The target is a YCII-related domain-containing protein from Kitasatospora.

Target sequence, possibly a single domain (residues unprefixed): MYLVHMVLVAASTREMPDRLGELISSAARPEDRLEHLSVHLSAPGRLVVGAYLLAERLEEAERRAVALCDRALSTVPELRGWRLVDAGVPLLAPFYEGLL

Starting antibody Fv (heavy chain H:, light chain L:, each numbered sequentially): VH: EVQLQQSGPELVQPGASVKISCKTSGYTSTRYYIHWVKQSHGKSLEWIGGIDLEDGETSYKQSFKDKATLTVDKSSSTAYMELNSLTSEDSAVYYCATTRMDYWGQGTLVTVSA VL: DILLTQSPAILSVSPGERVSFSCRASQSIRFRLHWFQQRINGSPRLLIEYASLSESGIPSRFSGSGSGTDFTLTINSVESEDIADYYCQQSARWPLTFGSGTKLEIK

Folding the sequences together gives this model.
Amino acid sequence: MYLVHMVLVAASTREMPDRLGELISSAARPEDRLEHLSVHLSAPGRLVVGAYLLAERLEEAERRAVALCDRALSTVPELRGWRLVDAGVPLLAPFYEGLL
Amino acid sequence: EVQLQQSGPELVQPGASVKISCKTSGYTSTRYYIHWVKQSHGKSLEWIGGIDLEDGETSYKQSFKDKATLTVDKSSSTAYMELNSLTSEDSAVYYCATTRMDYWGQGTLVTVSA
Amino acid sequence: DILLTQSPAILSVSPGERVSFSCRASQSIRFRLHWFQQRINGSPRLLIEYASLSESGIPSRFSGSGSGTDFTLTINSVESEDIADYYCQQSARWPLTFGSGTKLEIK
């Protein structure tokens, strides 16, 4: 199981939608193997979404998490105006940039 | 199931305008983004722009900003693209597609006569 | 704009052969690359998202790989129904861009 953090941003005046964890989870497919999802507002207009996915490899978990987030952004009205700006495991963000 | 139904083929003269429709169906909300894509002569695909069906917000590729105008009728879940000042270079098949491009319309052939 | 270079322009193979389609991006797009099939007179059909994630209902003979700038679509045993044009498309940066395509022919 992997934890993938995703960072969403919007205009700083945007409020966090109610029940956002449930709304994002509703965009999940069975093949995503999503086990749990957490959401918190880290700053005005900045959300951190933690997705727990079953996958054989970290790269698969990251791709699945990004795909899930993009589906939610395209289908969940409450997410209008938000965009995904970062995704990865929390300890891998600086490490991930080094792999580019 | 999501479906996108486009308007039929258009034969137009140079300098005219054409308006293509894309009616969406198969889900309970009009909330999603529609892309418009040009395909000249059955070859390369070119993204034109897109529109949010709920609030009408648009994005355009720079080269299409003065060529295409995207609009929406929220009540009928229909997106529109108007192409103006047509030339032979605008002759193509035009597609609408959903945000993830997992559903596509059947395409609309536009032929600009010489 | 991100340029996607597909090679070769035409692949000609016998049924049952393994084929690979190449797509190269002009700058890193990480894994935000998607593959489409377009049969003659048809609309594009999404096959693979995010370089390697198969869409629902896509035959298992299709697979995708790669990250960064170099991406591959593979059909591990070509069938006659796979005759089509294949396009890559990136969603990392606006404007969205497509490759020029690779035509698959059966000998």
């Amino acid at each position: 199981m992997y934890l993938v953090h995703m960072v969403l941003v919007a205009a700083s005046t945007r409020e966090m939608p109610d029940r956002l964890g449930e709304l994002i989870s509703s965009a999940a497919r069975p093949e995503d193997r999503l086990e749990h999802l957490s959401v918190h507002l880290s700053a005005p207009g900045r959300l951190v979404v933690g997705a727990y996915l079953l996958a054989e490899r970290l790269e698969e978990a990251e791709r699945r998490a990004v795909a899930l987030c993009d589906r939610a952004l395209s289908t969940v009205p409450e997410l209008r105006g938000w965009r995904l700006v970062d995704a990865g495991v929390p300890l891998l963000a600086p490490f991930y940039e080094g792999l580019l | 199931e999501v479906q996108l139904q486009q308007s039929g083929p258009e034969l137009v003269q140079p300098g005219a305008s054409v308006k293509i429709s894309c009616k969406t169906s198969g889900y309970t909300s009009t909330r999603y983004y529609i892309h418009w894509v040009k395909q000249s002569h059955g070859k390369s695909l070119e993204w034109i722009g897109g529109i949010d069906l709920e609030d009408g917000e648009t994005s355009y590729k720079q080269s299409f900003k003065d060529k295409a105008t995207l609009t929406v009728d929220k009540s009928s879940s229909t997106a529109y693209m108007e192409l103006n000042s047509l030339t032979s270079e605008d002759s193509a098949v035009y597609y609408c597609a959903t945000t993830r491009m997992d559903y596509w319309g059947q395409g609309t052939l536009v032929t600009v006569s010489a | 704009d991100i340029l996607l270079t597909q090679s070769p322009a035409i692949l000609s193979v016998s049924p049952g052969e393994r084929v690979s389609f190449s797509c190269r991006a002009s700058q890193s797009i990480r894994f935000r690359l998607h593959w489409f099939q377009q049969r003659i007179n048809g609309s594009p059909r999404l096959l693979i998202e995010y370089a390697s994630l198969s869409e629902s209902g896509i035959p298992s003979r299709f697979s995708g790989s790669g990250s960064g700038t170099d991406f591959t679509l593979t059909i591990n045993s070509v069938e006659s129904e796979d005759i089509a044009d294949y396009y890559c498309q990136q969603s990392a940066r606006w404007p969205l861009t497509f490759g020029s395509g690779t035509k698959l022919e059966i000998k």

All structures and outcomes here are model predictions, untested by experiment.

What does H:R100->L do in CDR-H3?

Prediction: It is favored by the calculation and becomes the current lead. The arginine lay against target R71 and near R29, crowding positive charges together. Leucine keeps the R71 contact without the charge, which probably relieves repulsion. The pose shifts, and framework residue L:E49 gains a salt bridge to R29.

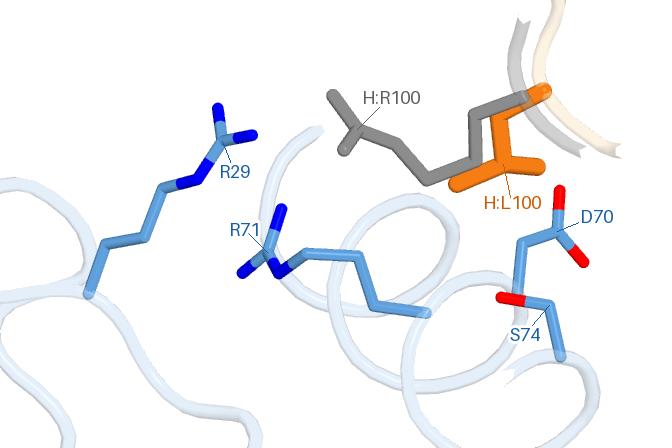
H:R100->L near target R29, D70, R71 and S74, with the old side chain gray, the new one orange and target residues blue. In every panel, a dashed line is a polar contact in that particular model; the text follows the consensus of the predictions, so the two can differ.

How does L:F31->I fare in CDR-L1?

Prediction: The calculation strongly disfavors it. Phenylalanine rests on E62, R63 and V66 of the target helix, whereas the isoleucine variant cannot be placed reliably on the target. Both are hydrophobic, so the ring's particular size and shape likely matter.

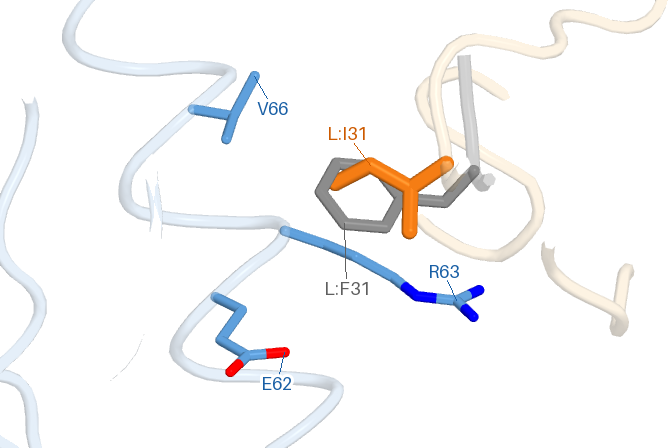
L:F31->I with target E62, R63 and V66.

What about H:D55->Q in CDR-H2?

Prediction: This edit is expected to weaken binding sharply. Aspartate forms a salt bridge with R80 in a target loop, and with glutamine no dependable binding pose emerges. An amide can hydrogen-bond but carries no charge, suggesting that R80 needs an acidic partner here.

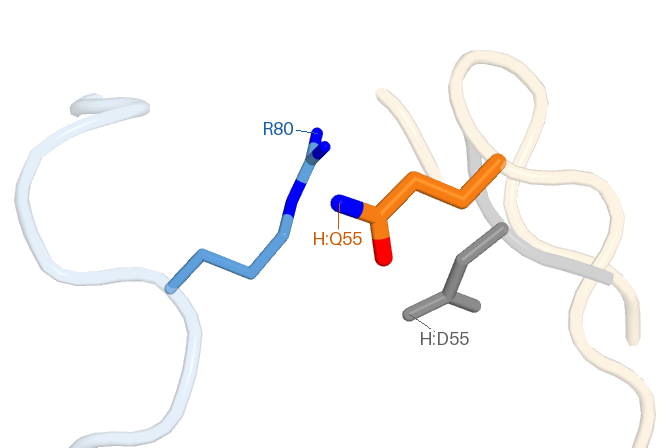
H:D55->Q with target R80.

What happens with H:R31->S, H:T99->S and L:E55->A, in CDR-H1, H3 and L2?

Prediction: Together they are predicted to strengthen binding, and all three enter the current lead. H:R31 hydrogen-bonded to S74 and H:T99 sat against it, while the serines only graze it. L:A55 gives up a salt bridge to R29. These losses do not explain the gain, though the accompanying shift in pose may contribute.

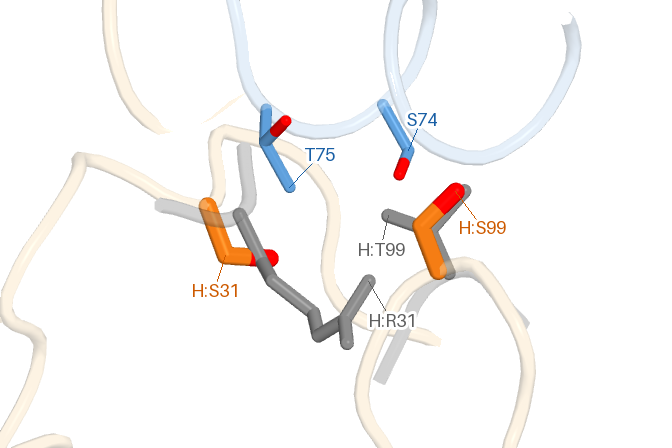
H:R31->S and H:T99->S with target S74 and T75.

How do H:S31->G, L:L53->E and L:R93->K work together?

Prediction: This step is heavily disfavored. In CDR-L2, L:E53 trades leucine's packing against R63 and R64 for a salt bridge to R64, and the backbone hydrogen bond between L:G66 and R63 disappears. H:G31 only brushes the target, and neither residue at L:93 engages it. Nonpolar contact along the arginines may be worth more than a charge pair, although no edit is isolated.

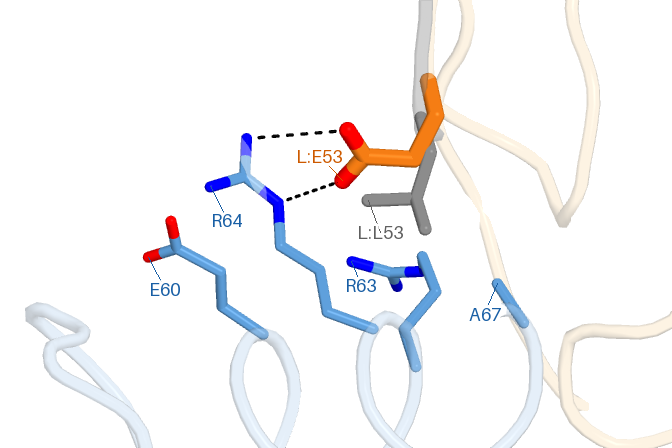
L:L53->E with target E60, R63, R64 and A67.

What follows from H:T30->Y and L:R30->L, one in each CDR1?

Prediction: The calculation is essentially indifferent, and the current lead stays. The tyrosine picks up a faint touch on S74 and T75, while the leucine loses arginine's faint touch on E62. Both positions appear peripheral.

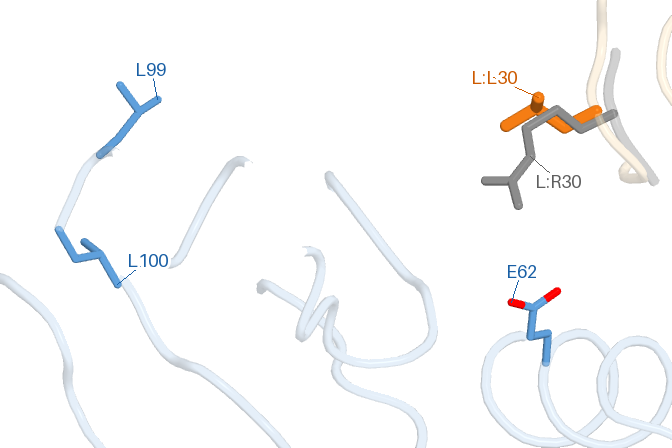
L:R30->L with target E62, L99 and L100.

What is the effect of L:R30->Q, L:F31->M and L:Y50->D?

Prediction: Modelled binding weakens greatly, and no reliable pose is found. Two aromatic rings go at once, including L:Y50 of CDR-L2, which covers V66, A67 and D70 and hydrogen-bonds to D70. An aspartate there might also repel D70, but the individual effects cannot be separated.

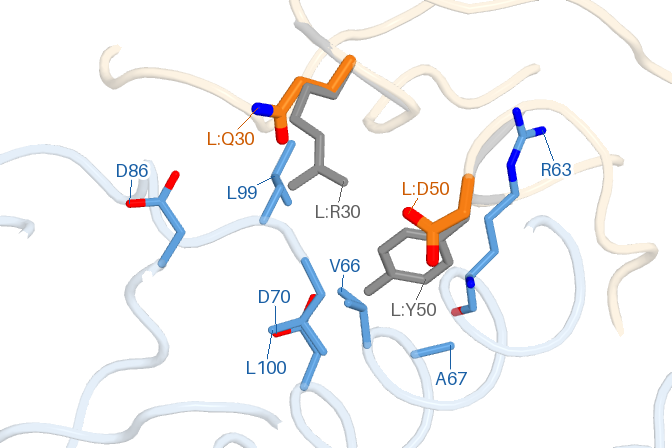
L:Y50->D and L:R30->Q, overlaid on the current lead's pose, with target residues including R63, V66, A67 and D70.

And L:Y50->F with L:P95->M?

Prediction: The pair is strongly disfavored. Phenylalanine still covers V66, A67 and D70 but lacks the hydroxyl that bonds to D70, a plausible cause. L:95 makes no lasting target contact either way, yet removing its proline could reshape CDR-L3.

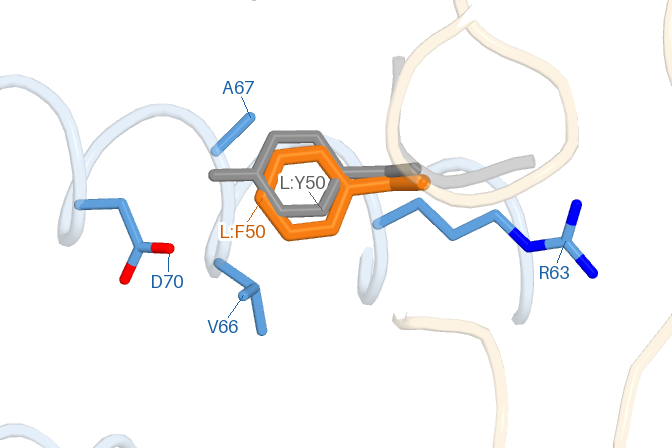
L:Y50->F with target R63, V66, A67 and D70.

What comes of H:Y32->L in CDR-H1 with L:W94->L in CDR-L3?

Prediction: The calculation favors this step, and both edits join the current lead. H:L32 preserves the backbone-to-backbone hydrogen bond with S74 and extends its packing from S74 to T75. L:L94 drops tryptophan's marginal contact with target P94. Leucine may fit the helix end better, though either edit could be responsible.

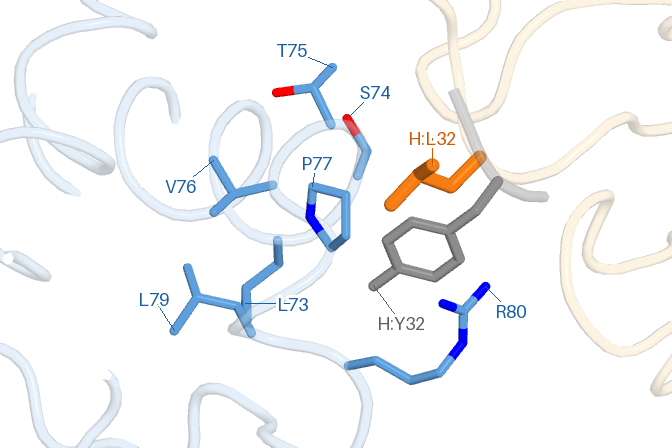
H:Y32->L with target residues including S74, T75, P77 and R80.

How do H:T30->L, H:S31->Y and L:Y50->N fare?

Prediction: They are expected to weaken binding considerably. H:L30 settles against T75, while H:Y31 finds no stable contact. L:N50 hydrogen-bonds to the R63 backbone but gives up tyrosine's packing and its bond to D70. The salt bridge from L:E49 to R29 also goes, so the new contacts probably replace too little.

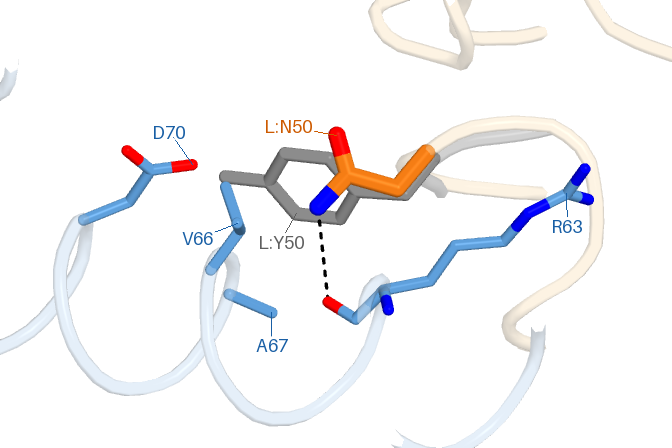
L:Y50->N with target R63, V66, A67 and D70.

What do H:S99->K, L:L53->Y and L:S56->V do?

Prediction: The calculation disfavors them by a wide margin. L:Y53 lies on R63 and R64 as leucine did, H:K99 still skims S74, and L:V56 just reaches R29. Elsewhere, H:L100 meets S74, L:R30 pairs with E62 and L:Y50 gains a backbone hydrogen bond to R63. However, H:L32 loses its hold on S74 and L:G66 its bond to R63, which may outweigh those additions.

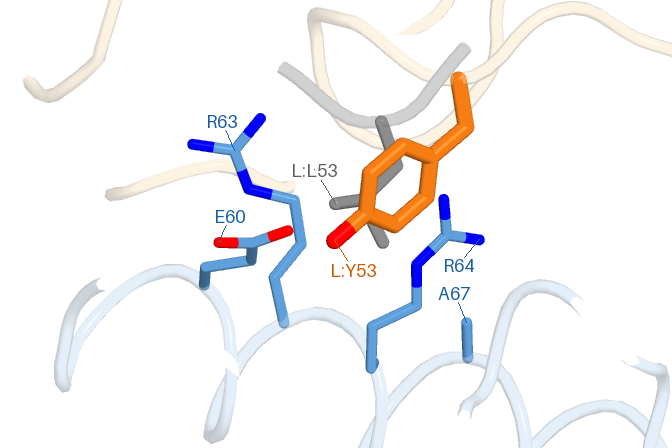
L:L53->Y with target E60, R63, R64 and A67.

What if H:L32->I, H:L100->F and L:F31->P are combined?

Prediction: Computed binding falls steeply, with no trustworthy pose. All three replaced residues lay against the helix: H:L32 at S74 and T75, H:L100 at D70 and R71, and L:F31 at E62, R63 and V66. Losing the L:F31 ring could suffice, as with isoleucine earlier, so the heavy-chain edits cannot be judged individually.

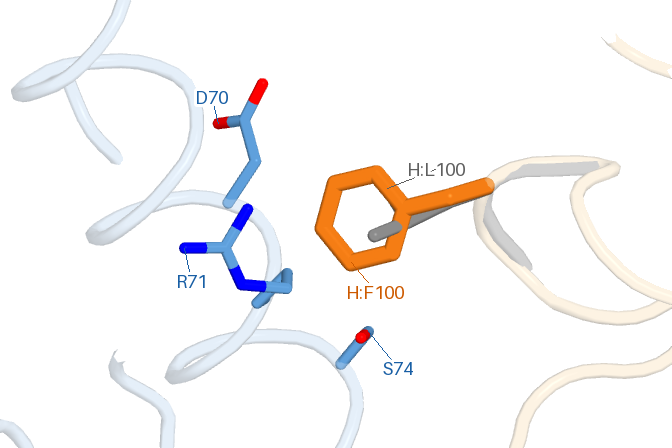
H:L100->F, overlaid on the current lead's pose, with target D70, R71 and S74.

Where do H:T30->G, H:S99->L and L:Y50->S take the design?

Prediction: This combination is strongly disfavored, and its placement on the target is uncertain. The two heavy-chain positions had only glancing contacts around S74. The likelier cause is L:S50, which keeps a hydroxyl but is too short to cover V66, A67 and D70 as tyrosine does.

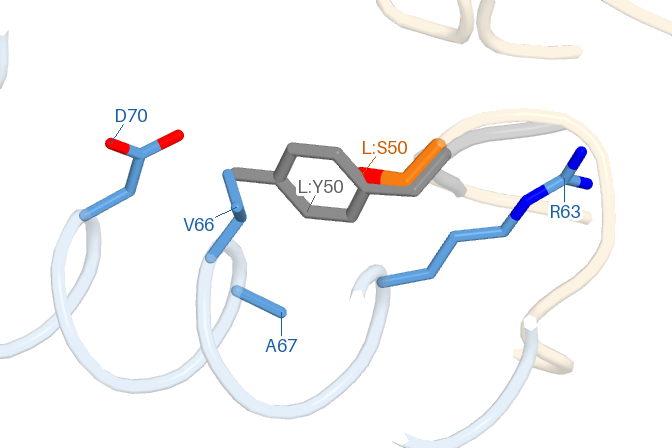
L:Y50->S, overlaid on the current lead's pose, with target R63, V66, A67 and D70.

What about H:S31->Q, L:R30->F and L:Y50->R?

Prediction: A large loss of binding is predicted, and no convincing pose forms. H:S31 and L:R30 only brushed S74 and A87, respectively. Arginine at L:50 could in principle pair with D70, but it lacks tyrosine's broad ring, whose removal may be the main cost.

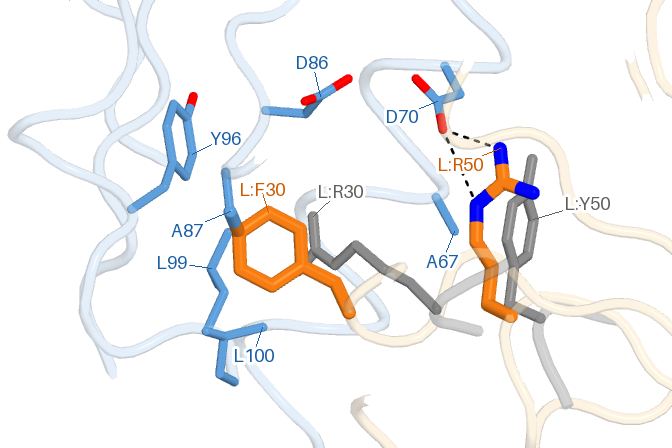
L:Y50->R and L:R30->F with target residues including A67, D70, D86 and A87.

How does the design respond to H:S31->Y, H:L32->G and L:S52->T?

Prediction: The calculation weighs heavily against them. H:G32 loses leucine's packing and the backbone hydrogen bond with S74, which it now merely grazes. In CDR-L2, L:T52 loses serine's hydrogen bond to R63. H:Y31 reaches P77 and L:R30 pairs with E62, but these apparently cannot offset the losses at both ends of the helix.

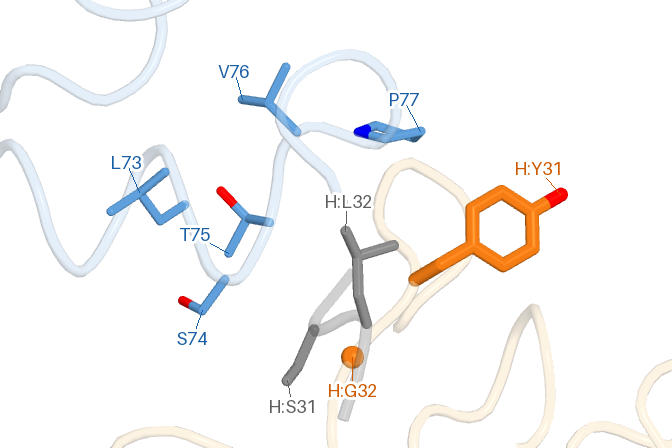
H:L32->G and H:S31->Y with target L73, S74, T75, V76 and P77.

What results from H:T28->G and H:I34->M in CDR-H1, with L:R30->K?

Prediction: They are predicted to strengthen binding, and all three pass into the current lead. Neither heavy-chain position holds a target contact before or after, and L:K30 skims A87 as arginine did. Meanwhile H:L32 gains contact with R80, and H:L100 with S74. The benefit may be indirect, through the way the loops sit.

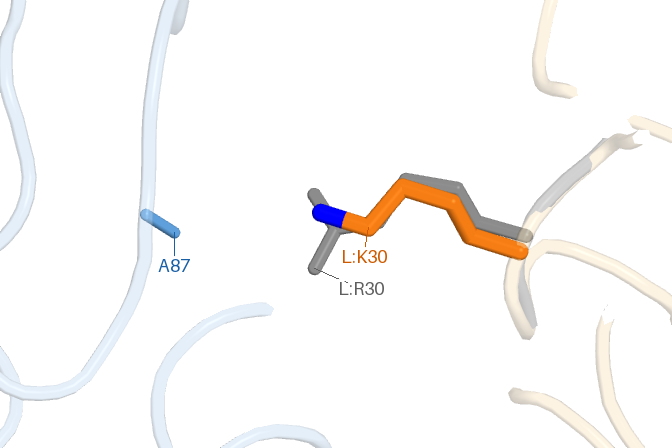
L:R30->K with target A87.

What do H:Y33->T, L:F31->W and L:Y50->V bring?

Prediction: The set is markedly disfavored. H:T33 loses tyrosine's light contacts with L73, S74, R80 and G81. L:W31 keeps V66 but exchanges R63 for A87, while L:V50 lies on R63, V66 and A67 without engaging D70. H:L32 trades R80 for V76, and H:D55 packs against R80. Losing the D70 hydrogen bond is a possible cause, shared by every L:Y50 replacement tried.

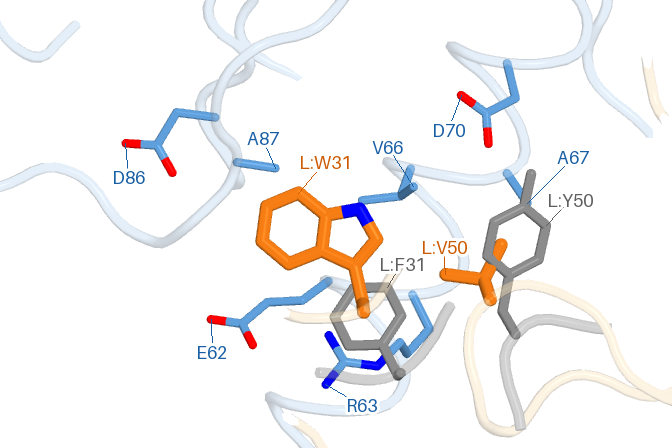
L:Y50->V and L:F31->W with target residues including R63, V66, D70 and A87.

What does H:D55->E do in CDR-H2?

Prediction: Computed binding is about unchanged, so the current lead is kept. Glutamate retains the R80 salt bridge and adds packing there, while H:L32 loses its R80 contact. Set beside the glutamine result, this suggests that charge matters more than length.

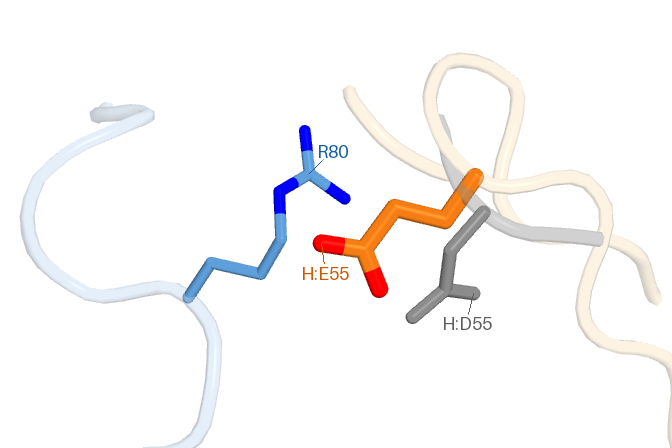
H:D55->E with target R80.

Which design comes out best overall?

Prediction: The one carrying H:T28->G, H:R31->S, H:Y32->L, H:I34->M, H:T99->S, H:R100->L, L:R30->K, L:E55->A and L:W94->L. It is predicted to bind much more strongly than the starting antibody, with a confidently modelled interface.

Final sequence: VH: EVQLQQSGPELVQPGASVKISCKTSGYGSTSLYMHWVKQSHGKSLEWIGGIDLEDGETSYKQSFKDKATLTVDKSSSTAYMELNSLTSEDSAVYYCATSLMDYWGQGTLVTVSA VL: DILLTQSPAILSVSPGERVSFSCRASQSIKFRLHWFQQRINGSPRLLIEYASLSASGIPSRFSGSGSGTDFTLTINSVESEDIADYYCQQSARLPLTFGSGTKLEIK

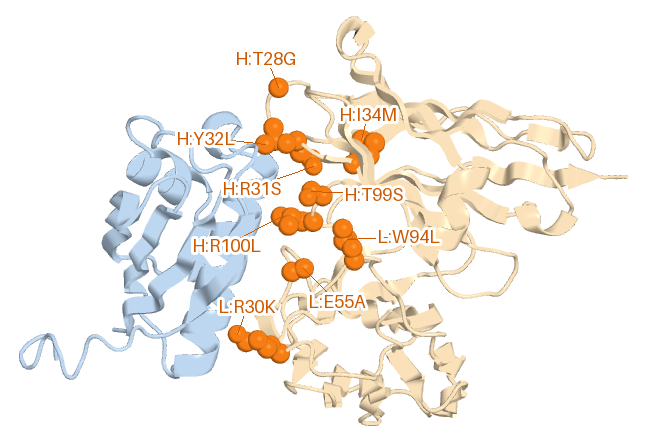
The final complex, with the target pale blue, the binder pale orange and side chains that differ from the start as orange spheres.

What does this target want from a binder?

The predictions favor close cover of the helix from R63 to T75, with acidic partners for the loop arginines. In the light chain, that means phenylalanine at L:31 against R63 and V66, and tyrosine at L:50, its ring over V66 and A67 and its hydroxyl on D70. L:R32 forms a salt bridge with D70, L:S52 and the L:G66 backbone hydrogen-bond to R63, and L:L53 lies along R63 and R64.

In the heavy chain, the calculation favors leucine over arginine at H:100 beside R71. The preferred design also has leucine at H:32, spanning S74, T75, P77 and R80 with its backbone bonded to S74. R80 takes salt bridges from H:D52 and H:D55, where glutamate serves about equally, while R29 pairs with L:E49.

The predictions argue against positive charge at H:100, neutralizing H:55, and replacing L:F31 or L:Y50. Evidence for L:Y50, H:L32, L:S52 and L:L53 comes only from combined edits, and in several such steps new contacts came with weaker predicted binding when established ones were lost.